User: An exposed phenylalanine sits in a loop of this bacterial phosphoesterase, a few residues along from a tryptophan. I have an 80-residue minibinder for that site.

Target: MLKVGVISDTHIRNLAQGARLAEKLCAGCFADVTTIIHAGDVGLPEFLDLFGDREMHAVRGNMDAPVAGVPIKKILTLGGFRIGLVHGWGSPFQLEERLRREFQGLSLDCLIYGHSHLPACHRVGELLLFNPGSATDRRDAPRHTVGLLEIGERIAGSIIPID

Starting binder: GVVVEAAYDPDDDEVSFEIRRDDRFVVLAVRKRPNPNIGGARLPDDPDKVYLTDYSEETQTAATLDEAVAFLRGAVAALQ

Folding the sequences together gives this model.
């Protein structure tokens, strides 16, 4: 069983804030997580370095400056599953529909996105659509959240409130 | 009938609208600055204009506010 922590839209403004969040997650819901995925709008890019020896995959959000090794869009293979990773852009309305079109023709098991700050975890056909929400800036969501993916014989997601 | 929902994105300073009837819809948005993800970043940033985006056609048009309002009203009417 591979456990993957999923975060997005952290908008980290200073490293003390980032360190407190990373420590909270790694001591709590990410304690046995070996891989972290950040779906963009990181804030300070040094935040991505605060998760110890865990494998880190990230994409650039709309508010992020370009950083080497952090592309706009990424396809991962984890535990034999193909995972699309993109931050997203534009209106929250029909966002998943637009993002699915970005990966049209590809055989994905999961599409991870952010941008809306609204958590989502549901399937369209065999495709798991997964937005972890924001740990720091919930906007209209009722709670600050992160995500967890559990990858074994199948890929399954859950949204975890952290406030 | 026709349902209109609106959302504001403070990061982009963008108001968007989903205008739908049954399973048909259009998503339109208005912002003060050009959207670099639509039609490229070639549109100049004109302080006297707003930028009307059609997310379904992936098009963007510089417009006066009055022109943008008229376009939104036309989209509602077209789905009625």
């Amino acid at each position: 069983m591979l456990k993957v922590g999923v975060i997005s839209d952290t908008h980290i403004r200073n490293l003390a804030q980032g360190a407190r969040l990373a420590e909270k997650l790694c001591a709590g819901c990410f304690a046995d997580v070996t891989t972290i995925i950040h779906a963009g709008d990181v804030g300070l890019p040094e935040f991505l370095d605060l998760f110890g020896d865990r494998e880190m995959h990230a994409v650039r959000g709309n508010m992020d400056a370009p950083v080497a090794g952090v592309p706009i869009k990424k396809i991962l293979t984890l535990g034999g599953f193909r995972i699309g990773l993109v931050h997203g852009w534009g209106s929250p309305f029909q966002l998943e529909e637009r993002l699915r079109r970005e990966f049209q023709g590809l055989s994905l098991d999961c599409l991870i996105y952010g941008h809306s700050h609204l958590p989502a975890c549901h399937r369209v056909g065999e495709l798991l659509l997964f937005n972890p929400g924001s740990a720091t800036d919930r906007r209209d969501a009722p709670r600050h959240t992160v995500g967890l993916l559990e990858i074994g014989e199948r890929i399954a997601g859950s949204i975890i409130p952290i406030d | 009938g026709v349902v209109v929902e609106a959302a504001y994105d403070p990061d982009d300073d963008e108001v968007s609208f989903e205008i739908r009837r049954d399973d048909r819809f259009v998503v339109l948005a208005v912002r003060k600055r050009p959207n670099p993800n639509i039609g490229g970043a070639r549109l100049p940033d004109d302080p006297d204009k707003v930028y009307l985006t059609d997310y379904s056609e992936e098009t963007q048009t510089a417009a006066t506010l009055d022109e943008a309002v008229a376009f939104l009203r036309g989209a509602v009417a077209a789905l009625q």

How do they meet?

Advisor: The structures and binding effects here all come from computation, with nothing measured in an assay. The binder's sheet covers the target loop from Trp89 to Gln94. Binder Glu5, Ala7, Glu18 and Val27 surround target Phe93, while binder Asn37, Ile38 and Tyr55 meet target Trp89. To one side, binder Asp11 pairs with target Arg139. This design is the first template, and any variant that improves on the template replaces it.

User: Does the Glu18Arg + Phe25Asn + Asn37Arg + Ile38Val variant weaken or strengthen the association with the target?

Advisor: It is predicted to weaken it greatly, leaving no reliable placement for the binder. In the template, binder Glu18 hydrogen-bonds to target Gln94, Phe25 rests against that glutamine, and Asn37 and Ile38 touch target Trp89. Both patches change together, so no single mutation can be blamed.

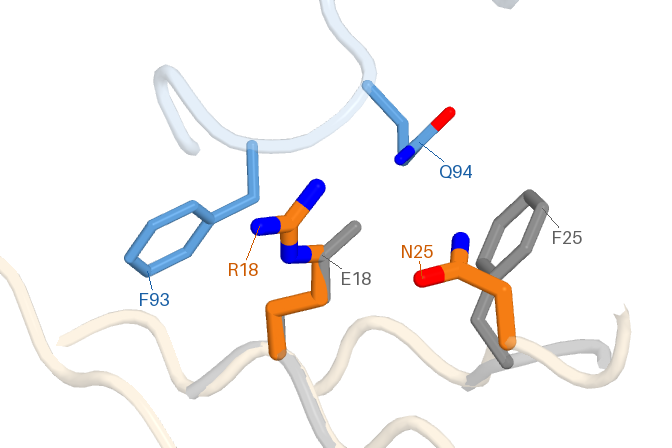
Glu18Arg + Phe25Asn overlaid on the template's pose near target Phe93 and Gln94, with old side chains gray, new ones orange and target residues blue. Here and below, any dashes link polar atoms that lie close in one sampled model; the text follows the consensus of the predictions, so the two can differ.

User: Does Ala62Glu make this a better or a worse binder?

Advisor: A better binder, by prediction, and it becomes the template. Binder position 62, in the fifth strand, has no lasting contact with the target as either residue, so the contacts do not explain the gain.

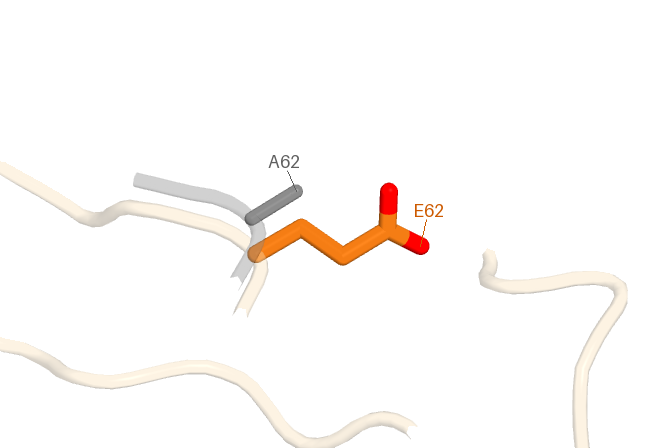
Ala62Glu, with no target residue near enough to draw.

User: Does Ala6Ser hurt binding?

Advisor: No, predicted binding is essentially unchanged, and the template keeps alanine. Either small side chain in this first-strand position only grazes target Phe93.

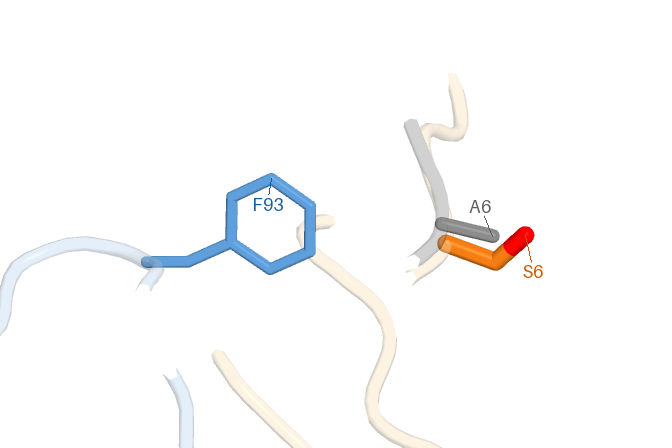
Ala6Ser beside target Phe93.

User: Does Glu18Arg + Phe25Tyr + Ala29Ser + Asn37Phe weaken or strengthen the association?

Advisor: It strengthens the modelled association, and all four mutations enter the template. Binder Arg18, like the glutamate, lies against target Phe93 and hydrogen-bonds to Gln94. Tyr25 keeps a ring against Gln94 and adds hydrogen bonds to it and to target Glu97. Phe37 meets target Asn62 as well as Trp89, while position 29 stays off the interface. Binder Tyr55 also gains a hydrogen bond to the backbone of target Ser91.

The new hydroxyl and the aromatic partner for Trp89 are plausible contributors, but neither is isolated. Glu18Arg also appears in the first variant, so it is evidently tolerable in the right company.

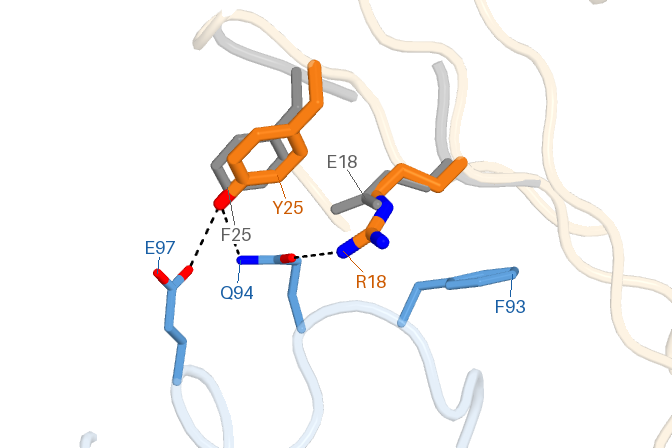
Glu18Arg + Phe25Tyr with target Phe93, Gln94 and Glu97.

User: On this template, does Ala6Ser give a better or a worse binder?

Advisor: Neither; the prediction stays comparable, and alanine remains. Serine again just brushes target Phe93, whose ring offers a hydroxyl little.

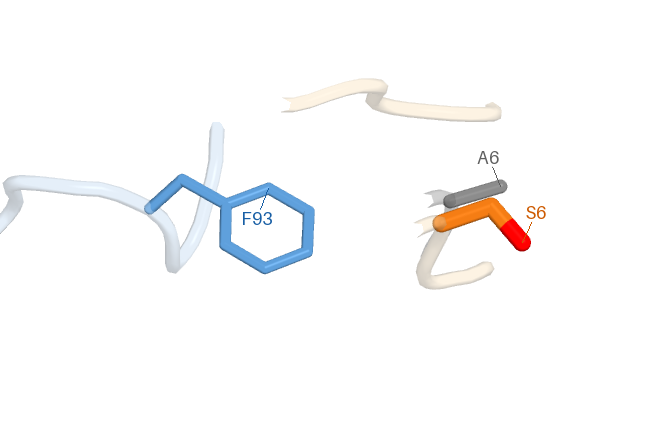
Ala6Ser and target Phe93.

User: Does Asp12Glu hurt binding?

Advisor: No, it is predicted to help, and Glu12 joins the template. This binder loop residue trades faint contact with target Gly90 and His115 for faint contact with target Asn62. The charge is the same and the reach longer, but such marginal contacts do not account for the improvement.

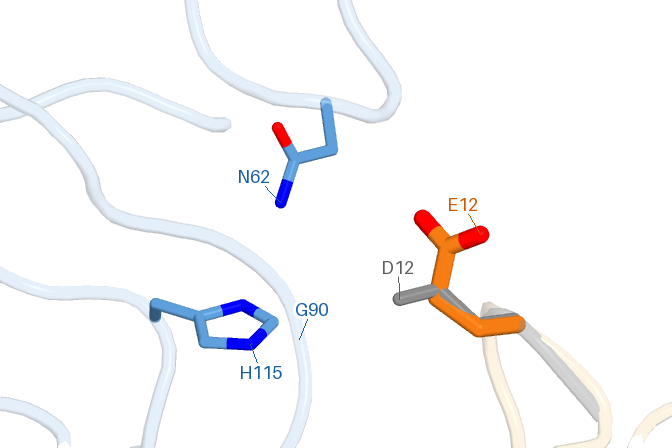
Asp12Glu among target Asn62, Gly90 and His115.

User: Does Ala6Tyr + Phe37Met + Tyr55Asp + Glu58Gln weaken or strengthen the association?

Advisor: It weakens the computed association sharply, and the binder adopts a different pose. Binder Tyr55 in the template spans target Trp89, Gly90, Ser91 and Arg98, whereas Asp55 touches and hydrogen-bonds to target Asn62. Met37 loses the phenylalanine's contacts, Gln58 loses the salt bridge that Glu58 makes with target Arg101, and Tyr6 only skims Trp89. Stripping two rings from around Trp89 may release the pose, though the four effects cannot be separated.

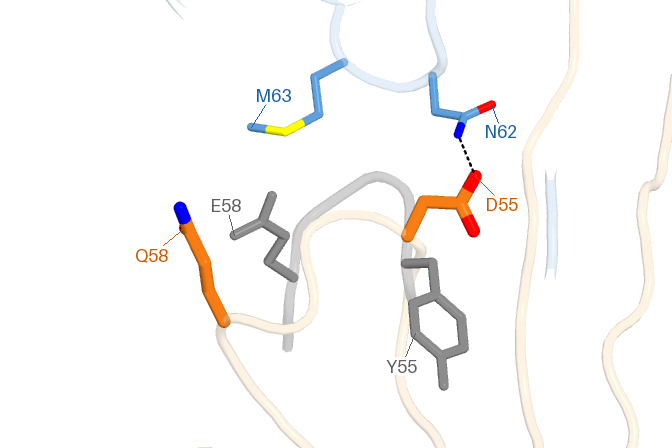
Tyr55Asp + Glu58Gln near target Asn62 and Met63, with the old binder laid onto the new pose.

User: Would Glu12Ile make a better or a worse binder?

Advisor: A much worse one in the prediction, with no dependable pose. Binder Glu12 hardly reaches target Asn62, so lost contact is a poor explanation. Since aspartate and glutamate both support a pose, this loop may need an acidic or polar residue, or may dislike a branched hydrophobic one.

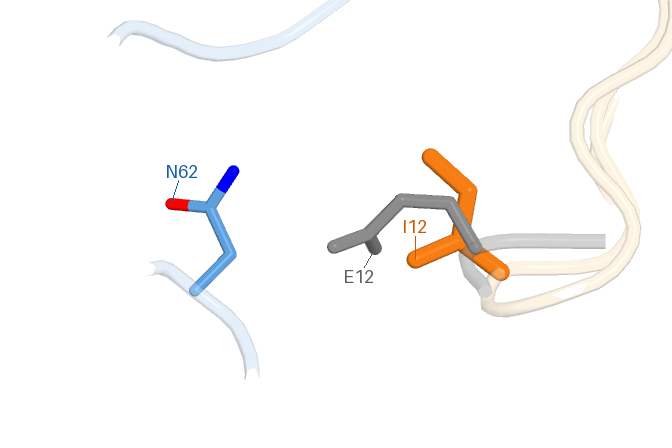
Glu12Ile overlaid on the template's pose near target Asn62.

User: Does Ser16Val + Asp23Gly + Tyr25Glu + Ser56Asp hurt binding?

Advisor: Yes, predicted binding suffers badly, and the placement becomes uncertain. Binder Ser16 sits against target Ser91 and Phe93 and hydrogen-bonds to Ser91, which a valine side chain cannot do. Glu25 removes the ring beside target Gln94. Binder Asp23 and Ser56 have no persistent target contacts, so positions 16 and 25 are the likelier causes.

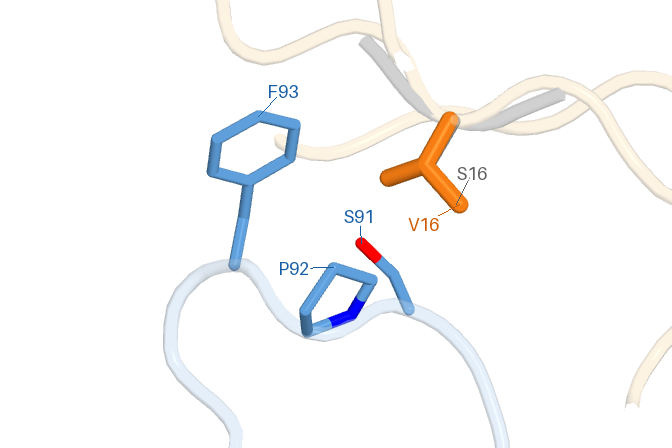
Ser16Val overlaid on the template's pose by target Ser91, Pro92 and Phe93.

User: Does Glu5Val + Ser16Trp + Tyr25Thr + Phe37Ser weaken or strengthen the association?

Advisor: It is expected to weaken it severely, and no convincing pose emerges. Tryptophan probably crowds the space where binder Ser16 meets target Ser91. The other mutations shorten side chains that touch target Phe93, Gln94 and Trp89, respectively. Any of them could contribute.

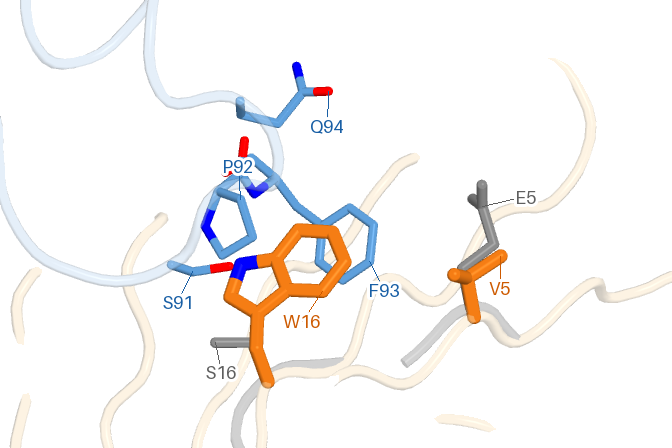
Ser16Trp + Glu5Val overlaid on the template's pose along target Ser91 to Gln94.

User: Does Glu58Asp turn this into a better or a worse binder?

Advisor: A worse binder, as modelled. Binder Glu58, in the fifth strand, forms a salt bridge with Arg101 on a target helix, while Asp58 makes no stable contact. Aspartate keeps the charge but is one methylene shorter, which suggests that reach matters.

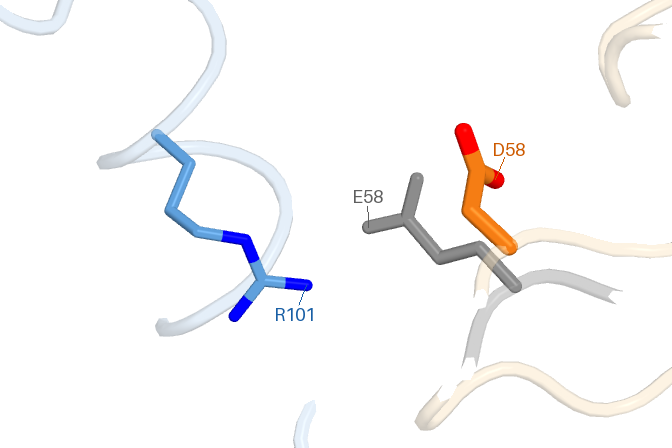
Glu58Asp and target Arg101.

User: Does Glu5Leu + Ala6Gln + Asp11Glu + Phe37Leu hurt binding?

Advisor: Yes, heavily in the prediction, which finds no trustworthy pose. The mutations alter binder positions 5 and 6 beside target Phe93, lengthen the acid paired with target Arg139, and remove a ring from target Trp89 and Asn62. This variant alone cannot show which matters most.

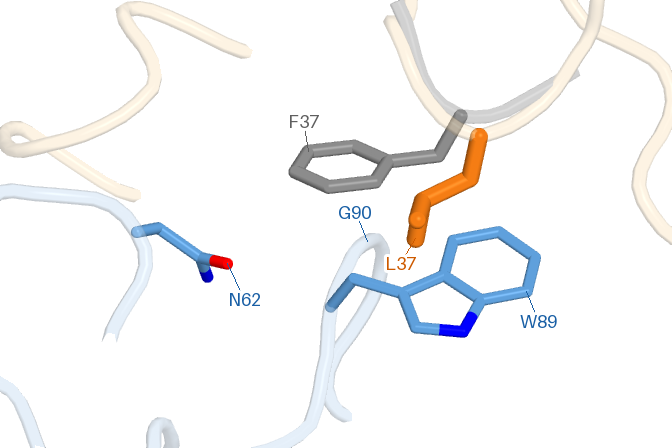
Phe37Leu overlaid on the template's pose near target Asn62, Trp89 and Gly90.

User: Does Glu5Leu by itself weaken or strengthen the association?

Advisor: It weakens the predicted association drastically, again without a settled pose, so it could be enough to explain the previous result. Binder Glu5 lies against target Phe93, and leucine might seem a natural partner for that ring. Perhaps glutamate's unbranched stem fits where branched side chains do not, or its charge matters. The contacts do not settle this.

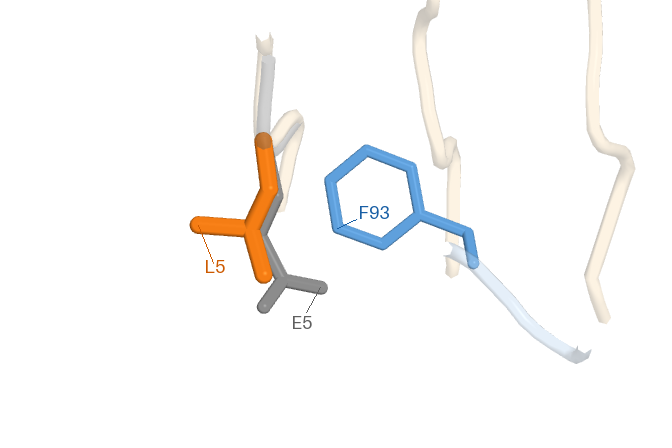
Glu5Leu overlaid on the template's pose beside target Phe93.

User: Is the binder better or worse with Tyr25Asn?

Advisor: It is predicted to be worse. Asn25, in the binder's third strand, still hydrogen-bonds to target Gln94 but no longer rests against it, and binder Arg18 loses its own hydrogen bond to Gln94. The ring probably both covers the glutamine and helps hold it toward Arg18.

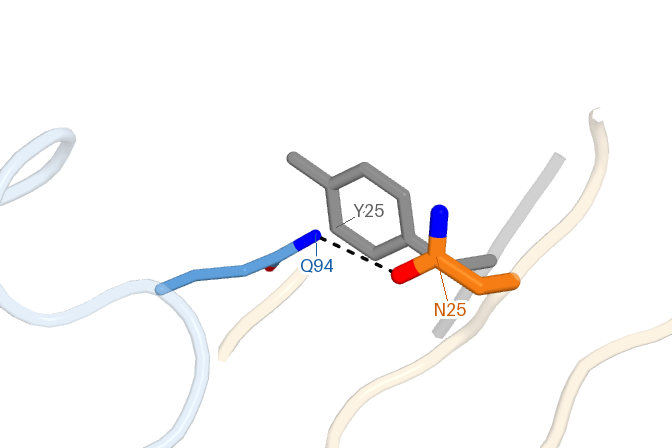
Tyr25Asn and target Gln94.

User: Does Asp11Trp hurt binding?

Advisor: Yes, the computed loss is large. Binder Asp11 touches target Met63 and forms a salt bridge with Arg139, although it lies near the like-charged target Asp41. Trp11 contacts target His11 and Met63 and hydrogen-bonds to Asp137, while binder Asp9 takes over the pairing with Arg139. These new contacts evidently do not compensate, suggesting that this polar spot suits a small acid better than a bulky ring.

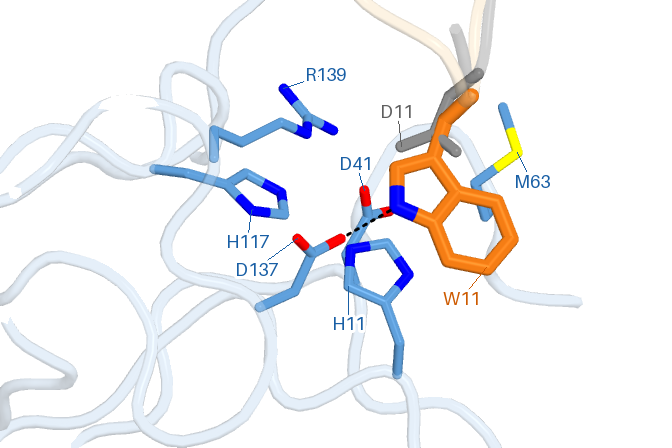
Asp11Trp among target His11, Asp41, Met63, His117, Asp137 and Arg139.

User: Does Arg18Phe weaken or strengthen the association?

Advisor: It weakens the modelled association greatly, and the pose is no longer well defined. Binder Arg18, in the second strand, lies along target Phe93 and Gln94 and hydrogen-bonds to the latter. Glutamate also makes that bond, so the position seems to need a flexible side chain with a polar tip more than a particular charge.

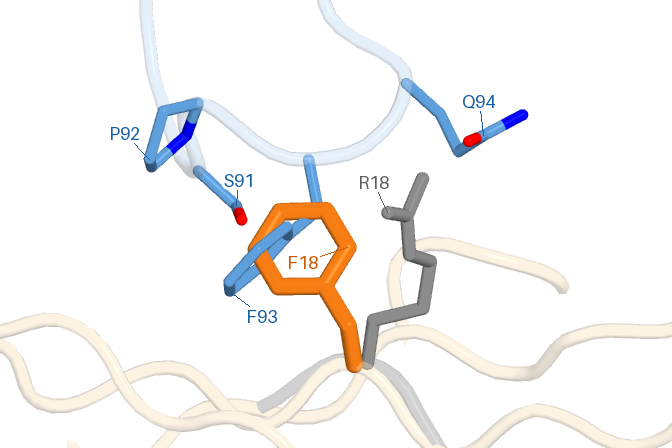
Arg18Phe overlaid on the template's pose along target Ser91 to Gln94.

User: Does Phe37Asp give a better or a worse binder?

Advisor: A far worse binder, by prediction, with no credible placement. Phe37 extends from a binder loop to target Trp89 and Asn62. Neutral asparagine supports a pose in the starting design, so beyond losing the ring, placing a negative charge against the tryptophan may be costly.

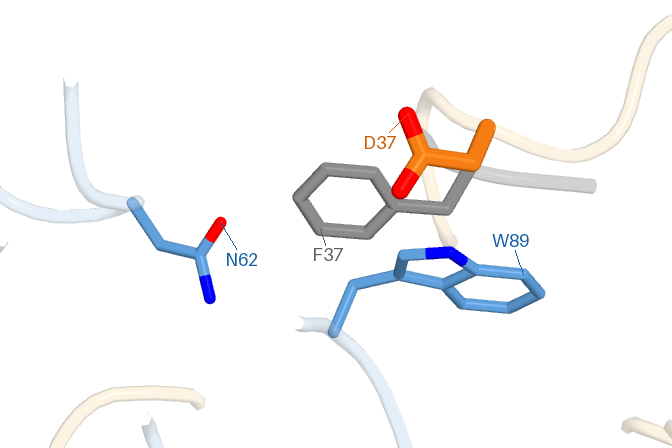
Phe37Asp overlaid on the template's pose near target Asn62 and Trp89.

User: Which design comes out best overall?

Advisor: The template carrying Asp12Glu + Glu18Arg + Phe25Tyr + Ala29Ser + Asn37Phe + Ala62Glu. It is predicted to bind far better than the start, with a confidently modelled interface.

Final binder: GVVVEAAYDPDEDEVSFRIRRDDRYVVLSVRKRPNPFIGGARLPDDPDKVYLTDYSEETQTEATLDEAVAFLRGAVAALQ

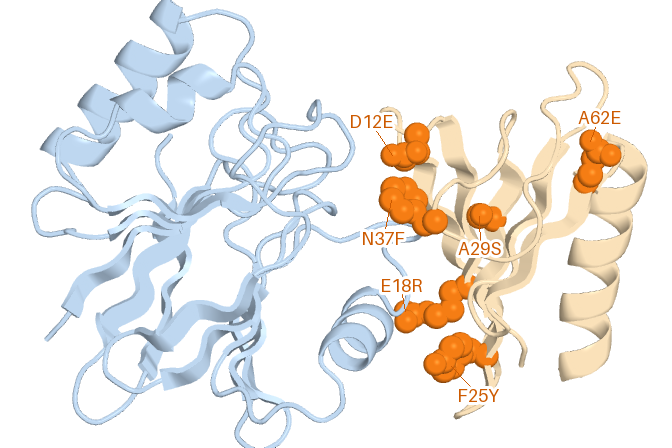
The whole final complex, with the target pale blue, the binder pale orange and the side chains that differ from the start as orange spheres.

User: What does this target want from a binder?

Advisor: The predictions favor close coverage of the target loop from Trp89 to Gln94. Around target Phe93 and Gln94, that means glutamate at binder position 5, a long polar side chain at 18 and an aromatic ring at 25, with Ala7 and Val27 alongside. Around target Trp89, the best design has Phe37, Ile38 and Tyr55, and its small Ser16 hydrogen-bonds to target Ser91. Support for positions 16, 38 and 55 comes only from contacts and combined mutations, and positions 7 and 27 are untested.

At the edges, the predictions favor binder Asp11 for target Arg139 and the full length of Glu58 for target Arg101. Glutamates at binder positions 12 and 62 also help, for reasons the contacts leave open. The changes to avoid are hydrophobic replacements at binder positions 5, 11, 12 and 18, shorter side chains at 25 and 58, and an acid at 37.